User: The target is the DRBM domain of ribonuclease 3 from Phocaeicola vulgatus.

Target sequence: NFKSKLIEWSQKNRFEVTFELITQSHDQGYNPTFESEVLVEGISGGKGTGYSKKESQQMAARVALGKIKN

Starting nanobody, numbered sequentially along the chain: EVQLVESGGGVVQPGGSLRLSCAASGFSIRYYNLYWYRQAAGIERELIASIGHTGRIRYVDSVKGRFTISRDNSENTMYLQMNSLRAEDTGLYYCTAERVYTLDSPDGEDVEYWGQGTLVTVSS

Here is the predicted structure of the unmutated complex.
Amino acid sequence: NFKSKLIEWSQKNRFEVTFELITQSHDQGYNPTFESEVLVEGISGGKGTGYSKKESQQMAARVALGKIKN
Amino acid sequence: EVQLVESGGGVVQPGGSLRLSCAASGFSIRYYNLYWYRQAAGIERELIASIGHTGRIRYVDSVKGRFTISRDNSENTMYLQMNSLRAEDTGLYYCTAERVYTLDSPDGEDVEYWGQGTLVTVSS
């Protein structure tokens, strides 16, 4: 779970990590889509989308974890 | 015991203004992201505005420049100032609160509270 991995990283390294919902789209008319952003020390660590808020948070965390490895 | 209560809805003419309040009890909004949704008859709820626990603000395009979201952590209340109201703004307005992870809460849970809604009617 990418969200859990990023939270573990934040605890170990003492960086504040928070998630915010950016959009919940209704433009498609069928399945809602969600876009979330993760903030690392108040700065964007990445964005993600999904068909649930939890999925969009996991995808945002995946982006942030990729940046940390670099 | 946890409760979000919206207020400030009512009937207003096009071009008018309303200020909605979302008062929280049973928890402190300090560690929550806060959102306003609205629901018109026969339509799914739509996210219209957000204010993060750090103060970051976002709006959907249909309300940008007309609506202003704010929060007052000392009063445990969120607000939505709605100006230049239009007929399409008619609907039931809900506030929500979403718990954020912090370093002091390592087992962060997906906690989300919803209010009952306050009705806004824009008609001549």
């Amino acid at each position: 779970n990418f969200k859990s991995k990023l939270i573990e990283w934040s605890q170990k390294n003492r960086f504040e990590v928070t998630f915010e919902l950016i959009t919940q789209s209704h433009d498609q008319g069928y399945n809602p889509t969600f876009e979330s952003e993760v903030l690392v020390e108040g700065i964007s660590g990445g964005k993600g989308t999904g068909y649930s808020k939890k999925e969009s948070q996991q995808m945002a965390a995946r982006v942030a974890l990729g940046k940390i490895k670099n | 015991e946890v409760q979000l209560v919206e207020s400030g809805g009512g009937v207003v003419q096009p071009g008018g203004s309303l200020r909605l309040s979302c008062a929280a009890s049973g928890f402190s909004i300090r560690y929550y992201n806060l959102y306003w949704y609205r629901q018109a008859a026969g339509i799914e709820r739509e996210l219209i505005a957000s204010i993060g626990h750090t103060g970051r603000i976002r709006y959907v395009d249909s309300v940008k420049g007309r609506f202003t979201i704010s929060r007052d952590n000392s009063e445990n209340t969120m607000y939505l100032q709605m100006n230049s109201l239009r007929a399409e703004d008619t609907g039931l307005y809900y506030c929500t609160a979403e718990r954020v992870y912090t370093l002091d809460s390592p087992d962060g849970e997906d906690v989300e509270y919803w209010g009952q809604g306050t009705l806004v009617t824009v008609s001549s």

All structures and binding effects here come from computation, not measurement. What does G52F/R58G do to the nanobody?

Model: Predicted affinity decreases. In the parent, binder R58 forms salt bridges with target E20 and E37 and rests against I22, while binder G52 only grazes E20. The mutant cannot be placed reliably on the target, so its contacts are unknown. Losing the positive charge, adding a bulky ring, or both could be responsible.

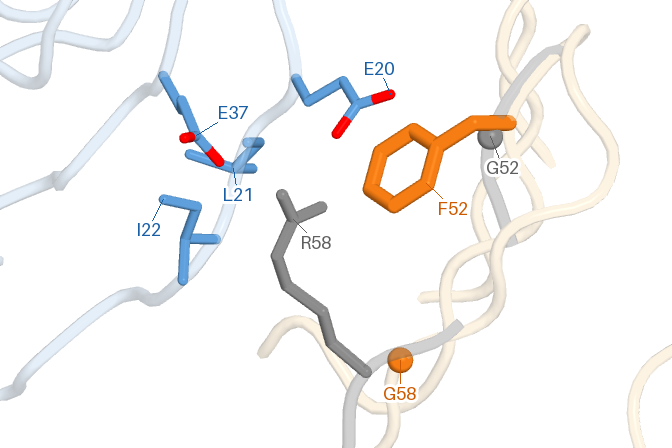
R58G and G52F near target E20, L21, I22 and E37, with old side chains in gray, new ones in orange and target residues in blue. The close-ups each come from a single predicted structure, whose polar contacts are dashed; the text counts only contacts that most of the models share.

User: What about N33F?

Model: Predicted affinity falls sharply. Binder N33, in CDR1, hydrogen-bonds to the backbone of target F19, on a strand. A phenylalanine side chain cannot make that bond and may be too large for the space, though there is no dependable model of the mutant complex to confirm this.

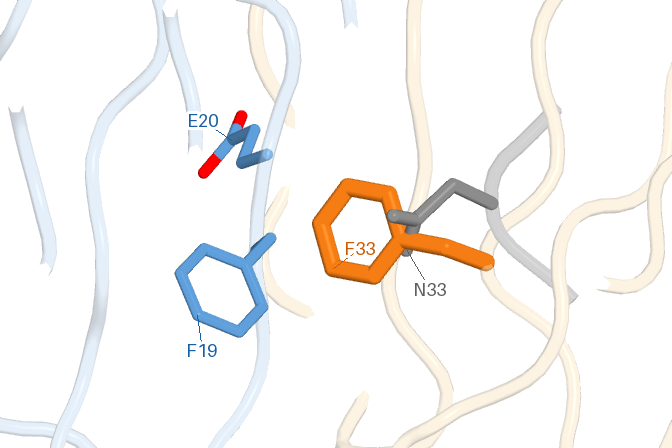
N33F beside target F19 and E20.

User: How does R56Y/D110N fare?

Model: It brings a large decrease in predicted affinity. Binder R56 pairs with target E37 and touches L39, while binder D110 forms salt bridges with target K3 and K54. Each mutation removes a charge that complements the target, a plausible cost, but the mutant's placement is uncertain and their effects cannot be separated.

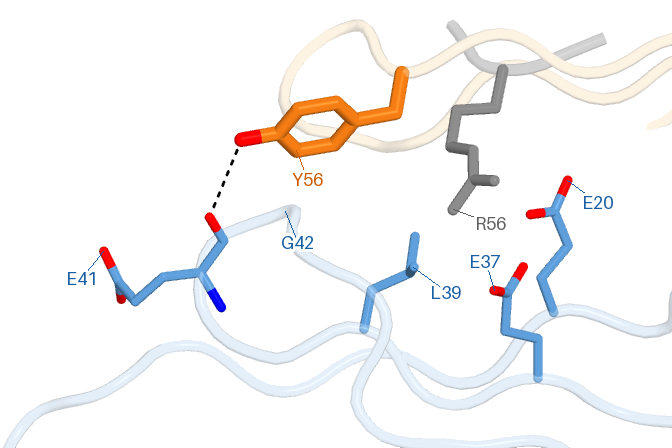
R56Y with target E20, E37 and L39.

User: And P106T?

Model: Predicted affinity is essentially unchanged, and the starting design remains the parent. Binder P106, in CDR3, only brushes target Q11, and threonine makes no consistent contact. The position seems to contribute little to the interface.

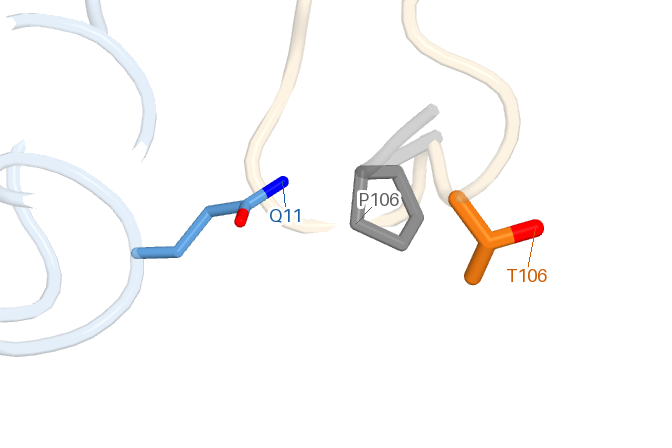
P106T and target Q11.

User: What happens with E98H?

Model: The mutation lowers predicted affinity. Binder E98, in CDR3, forms a salt bridge with K53 on a target helix. The mutant has no well-defined binding arrangement, but histidine is mostly neutral and probably cannot replace a carboxylate's attraction to that lysine.

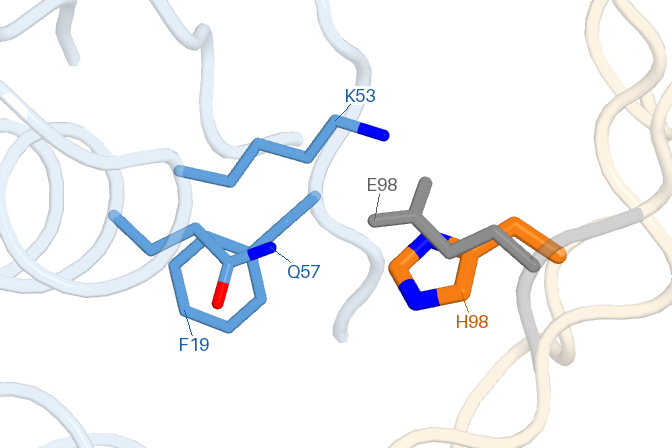
E98H among target F19, K53 and Q57.

User: What is the effect of R56E/L103R?

Model: Predicted affinity goes down. Binder R56 has a salt bridge to target E37, which glutamate would be expected to repel. Binder L103 lies along the target loop of R14, F15 and E16, with a backbone hydrogen bond to E16, so arginine there would meet charges of both signs. Without a trustworthy structure for the mutant, either change could account for the loss.

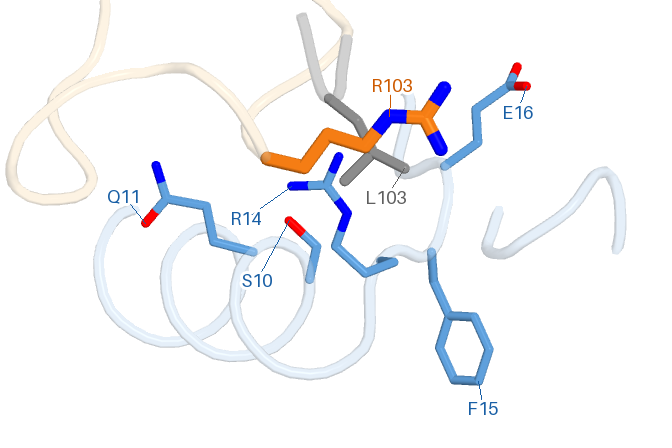
L103R beside target Q11, R14, F15 and E16.

User: And Y101R/P106V?

Model: This pair decreases predicted affinity. Binder Y101 sits against target I7 and V17 and hydrogen-bonds to S10, whereas binder P106 hardly reaches target Q11. A charged arginine may suit that nonpolar patch less well than an aromatic ring, but the mutations come together and the new contacts are unresolved.

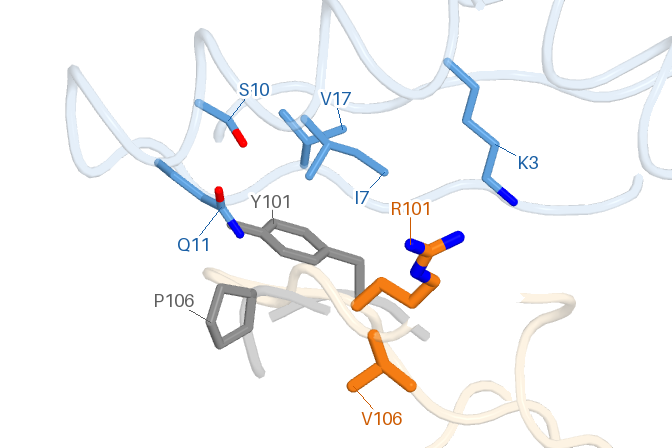
Y101R and P106V with target K3, I7, S10, Q11 and V17.

User: What does Y35I/E98R give?

Model: A steep drop in predicted affinity. Binder Y35 leans on target L21 and hydrogen-bonds to its backbone, and isoleucine has no hydroxyl for such a bond. Arginine at binder position 98 would put a positive charge where glutamate pairs with target K53. Both are plausible penalties, although the mutant finds no convincing position on the target.

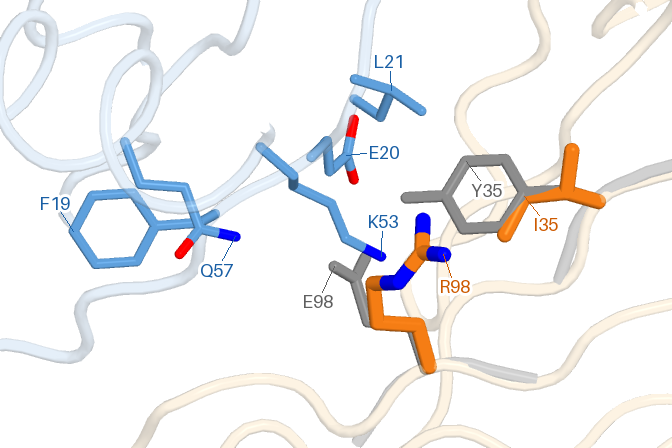
E98R and Y35I, with the mutant laid onto the parent's pose, near target F19, E20, L21, K53 and Q57.

User: How about L103P?

Model: Predicted affinity increases, and this mutant becomes the parent. Proline keeps leucine's contacts with target R14, F15 and E16 but loses the backbone hydrogen bond to E16. Elsewhere, binder N33 gains a hydrogen bond to target T18, binder E98 gains one to target Q57, and binder Y101 reaches target K3. Framework Y37 of the binder loses its bond to target Q24. Proline restricts the backbone, so it may hold CDR3 in a shape that seats the wider interface better.

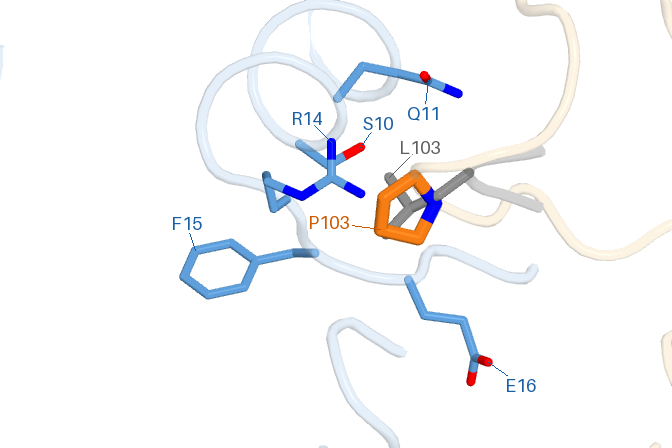
L103P alongside target R14, F15 and E16.

User: On that parent, what does G52S/P106T do?

Model: It raises predicted affinity, and both mutations are carried forward. The contacts do not explain why: binder S52 skims target E20 just as glycine does, and binder position 106 has no lasting contact before or after. P106T alone makes little difference in the starting design, which hints at the serine, but neither mutation is isolated on this parent.

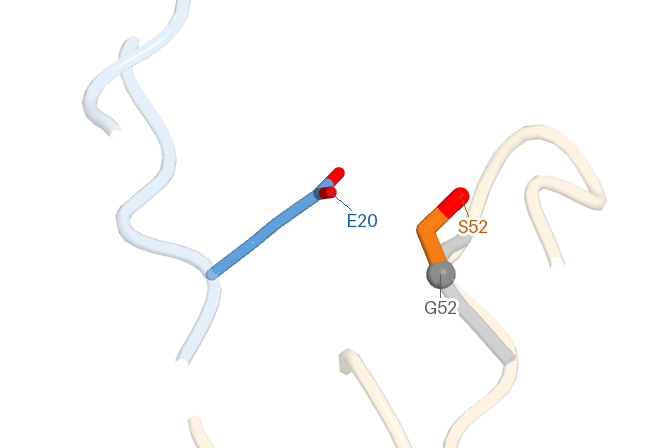
G52S near target E20.

User: What comes of Y101T/E112W?

Model: Predicted affinity decreases greatly. In the parent, binder Y101 nestles among target K3, I7, V17 and F19, and its backbone hydrogen-bonds to that of V17. Threonine makes only glancing contacts there. Binder E112 has a salt bridge to target K53, while tryptophan finds no stable partner.

Other contacts shift too. Binder Y37 and P103 pick up target Q24 and Q11, respectively, while binder N33, R45 and H53 lose contacts with target T18, Q24 and E16. The lost aromatic packing and the lost charge may both matter.

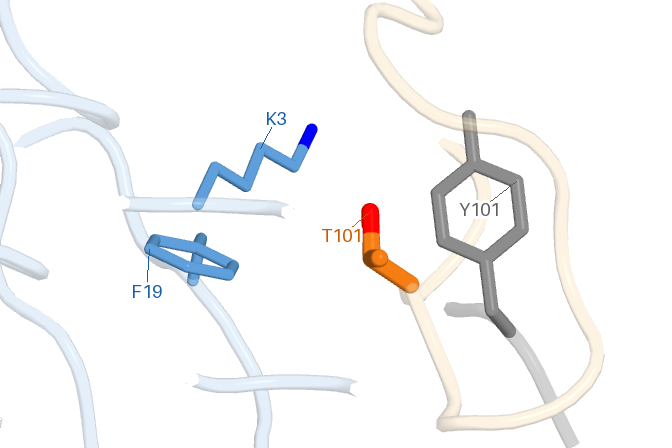
Y101T, with the parent laid onto the mutant's pose, near target K3 and F19.

User: What about N33V?

Model: Predicted affinity rises by a large margin, making this the new parent. Binder N33 hydrogen-bonds to target T18 and the F19 backbone. Valine gives up those bonds and fits against target E20, and binder P103 gains packing with target E16. A buried polar group must shed its water, so its hydrogen bonds may bring little net benefit. A compact nonpolar side chain seems to suit this spot, where phenylalanine is probably too big.

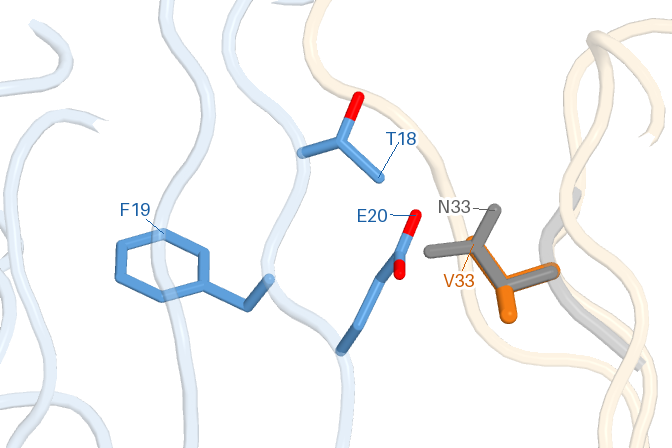
N33V with target T18, F19 and E20.

User: How does V100K/D110Q compare with that parent?

Model: Its predicted affinity is much lower. Binder K100 keeps valine's contacts with target E16 and T18 and adds a salt bridge to E16. At binder position 110, salt bridges to target K3 and K54 give way to hydrogen bonds with K3 and Q57. Binder P103 also loses its packing against target E16. The new ion pair may fail to repay the lost ones, or lysine may itself fit poorly.

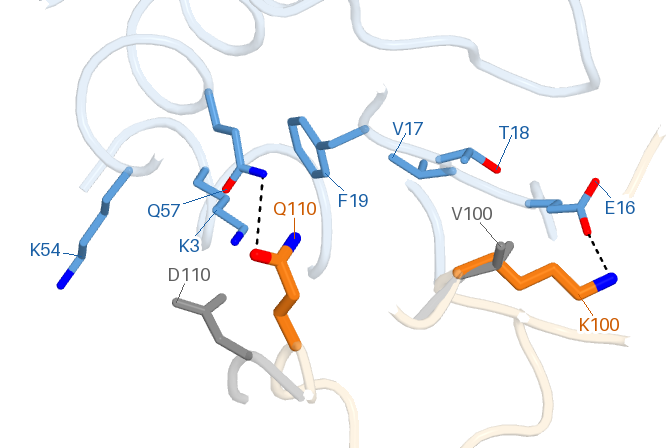
V100K and D110Q among target K3, E16, T18, K54 and Q57.

User: And S52G/P103L?

Model: Restoring these starting residues cuts predicted affinity sharply. Binder position 52 stays in marginal contact with target E20 either way. Binder P103 lies against target R14, F15 and E16 with a backbone hydrogen bond to R14, whereas leucine keeps only the packing with R14. Binder D104 also loses its salt bridge to target R14, though binder T102 gains contact with target E16. The visible changes center on CDR3, consistent with proline shaping that loop, but S52G may share the cost.

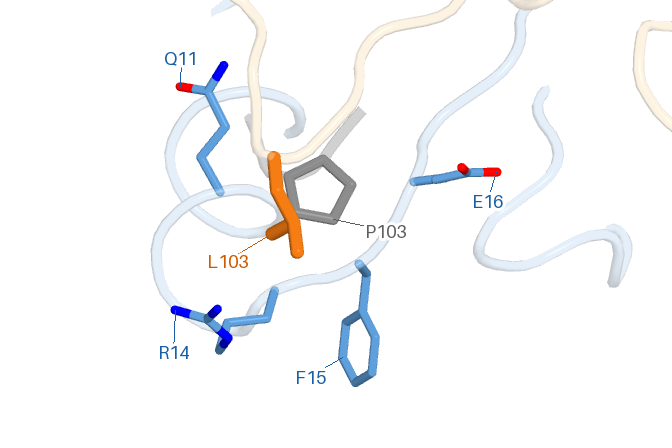
P103L near target Q11, R14, F15 and E16.

User: What does E98R do by itself?

Model: There is a large decrease in predicted affinity. Binder E98 has a salt bridge to target K53 and a hydrogen bond to Q57. Arginine loses these and brings its positive charge close to that lysine, and a new hydrogen bond from binder Y37 to target K53 does not compensate. Together with E98H, this suggests that the position needs a negative charge.

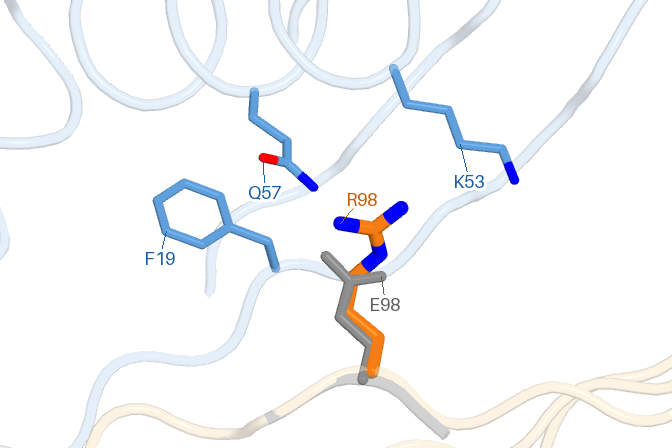
E98R with target F19, K53 and Q57.

User: And R56Y alone?

Model: Predicted affinity drops steeply. In this parent, binder R56 forms its salt bridge with target E20, which tyrosine scarcely contacts. Packing between binder P103 and target E16 is lost as well. With no second mutation involved, the result points to the value of a positive side chain facing this acidic part of the target's strands.

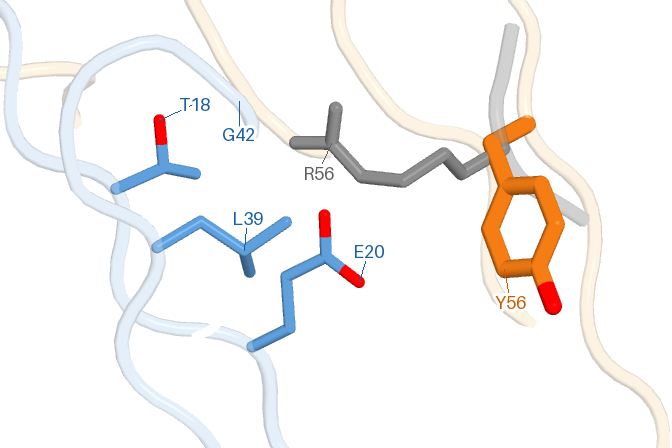
R56Y near target T18, E20 and L39.

User: What happens with V33R?

Model: It greatly reduces predicted affinity. Binder V33 rests against target E20, so arginine might seem a natural partner for that acid, yet the mutant yields no reliable complex. As with phenylalanine, the likely problem is size, since a complementary charge helps little if the side chain has no room.

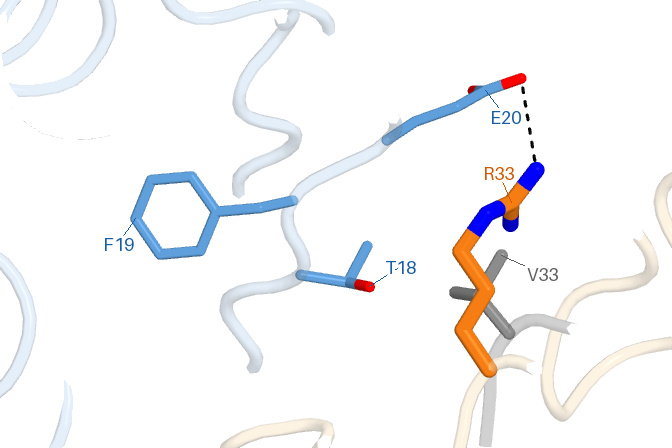
V33R beside target T18, F19 and E20.

User: How does H53D fare?

Model: Predicted affinity falls a long way. Binder H53, in CDR2, hydrogen-bonds to target E16 and lies against E16 and T18. Aspartate loses those contacts and sets a negative charge near E16, where repulsion is likely. Binder T102 gains contact with target E16, but that does not offset the loss.

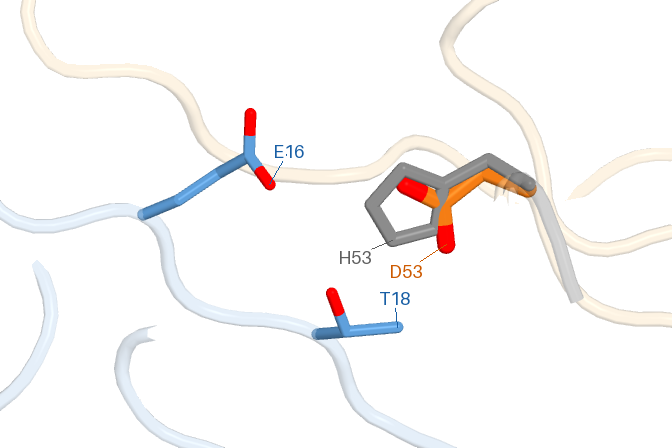
H53D with target E16 and T18.

User: And the opposite charge, H53K?

Model: Predicted affinity again decreases sharply. The binder's new lysine forms a salt bridge with target E16 and still touches it, but the contact with target T18 disappears, as does the packing of binder P103 against E16. Since both charges fare badly, histidine's advantage probably lies in a ring that can pack and hydrogen-bond at once.

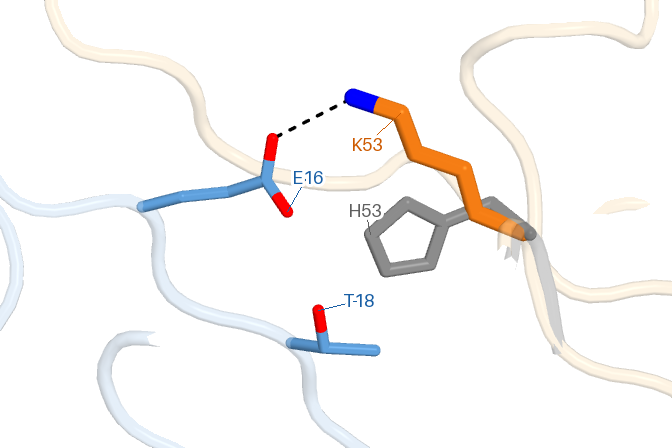
H53K with target E16 and T18.

User: Which design is best overall?

Model: The parent carrying N33V/G52S/L103P/P106T. Its predicted affinity is far higher than that of the starting nanobody, and its interface is modelled with confidence.

Final sequence: EVQLVESGGGVVQPGGSLRLSCAASGFSIRYYVLYWYRQAAGIERELIASISHTGRIRYVDSVKGRFTISRDNSENTMYLQMNSLRAEDTGLYYCTAERVYTPDSTDGEDVEYWGQGTLVTVSS

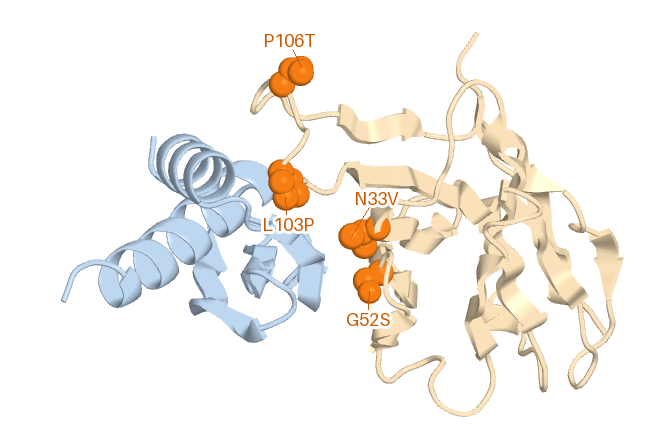
The whole final complex, with the target in pale blue, the binder in pale orange and side chains that differ from the start as orange spheres.

User: What does this target want from a binder?

Model: The predictions favor a close fit along the target's strand from V17 to I22 and the loop before it, flanked by matching charges. On the binder, that means compact, nonpolar valine at 33 against target E20, histidine at 53 over target E16 and T18, and proline at 103 against target R14, F15 and E16. Aromatic binder residues Y101 and Y35 cover nonpolar target surface around I7, V17, F19 and L21, though the evidence for them, as for binder S52, comes only from paired mutations. Binder position 106 appears tolerant.

For charge, the clearest predicted preferences are an acid at binder 98 facing target K53 and arginine at binder 56 facing target E20. Paired mutations also support keeping binder D110 and E112 opposite target K3, K54 and K53, and binder R58 beside target I22.

The predictions argue against bulky side chains at binder 33, against neutralizing or reversing the matched charges, and against trading a well-fitting residue such as binder H53 for a new salt bridge.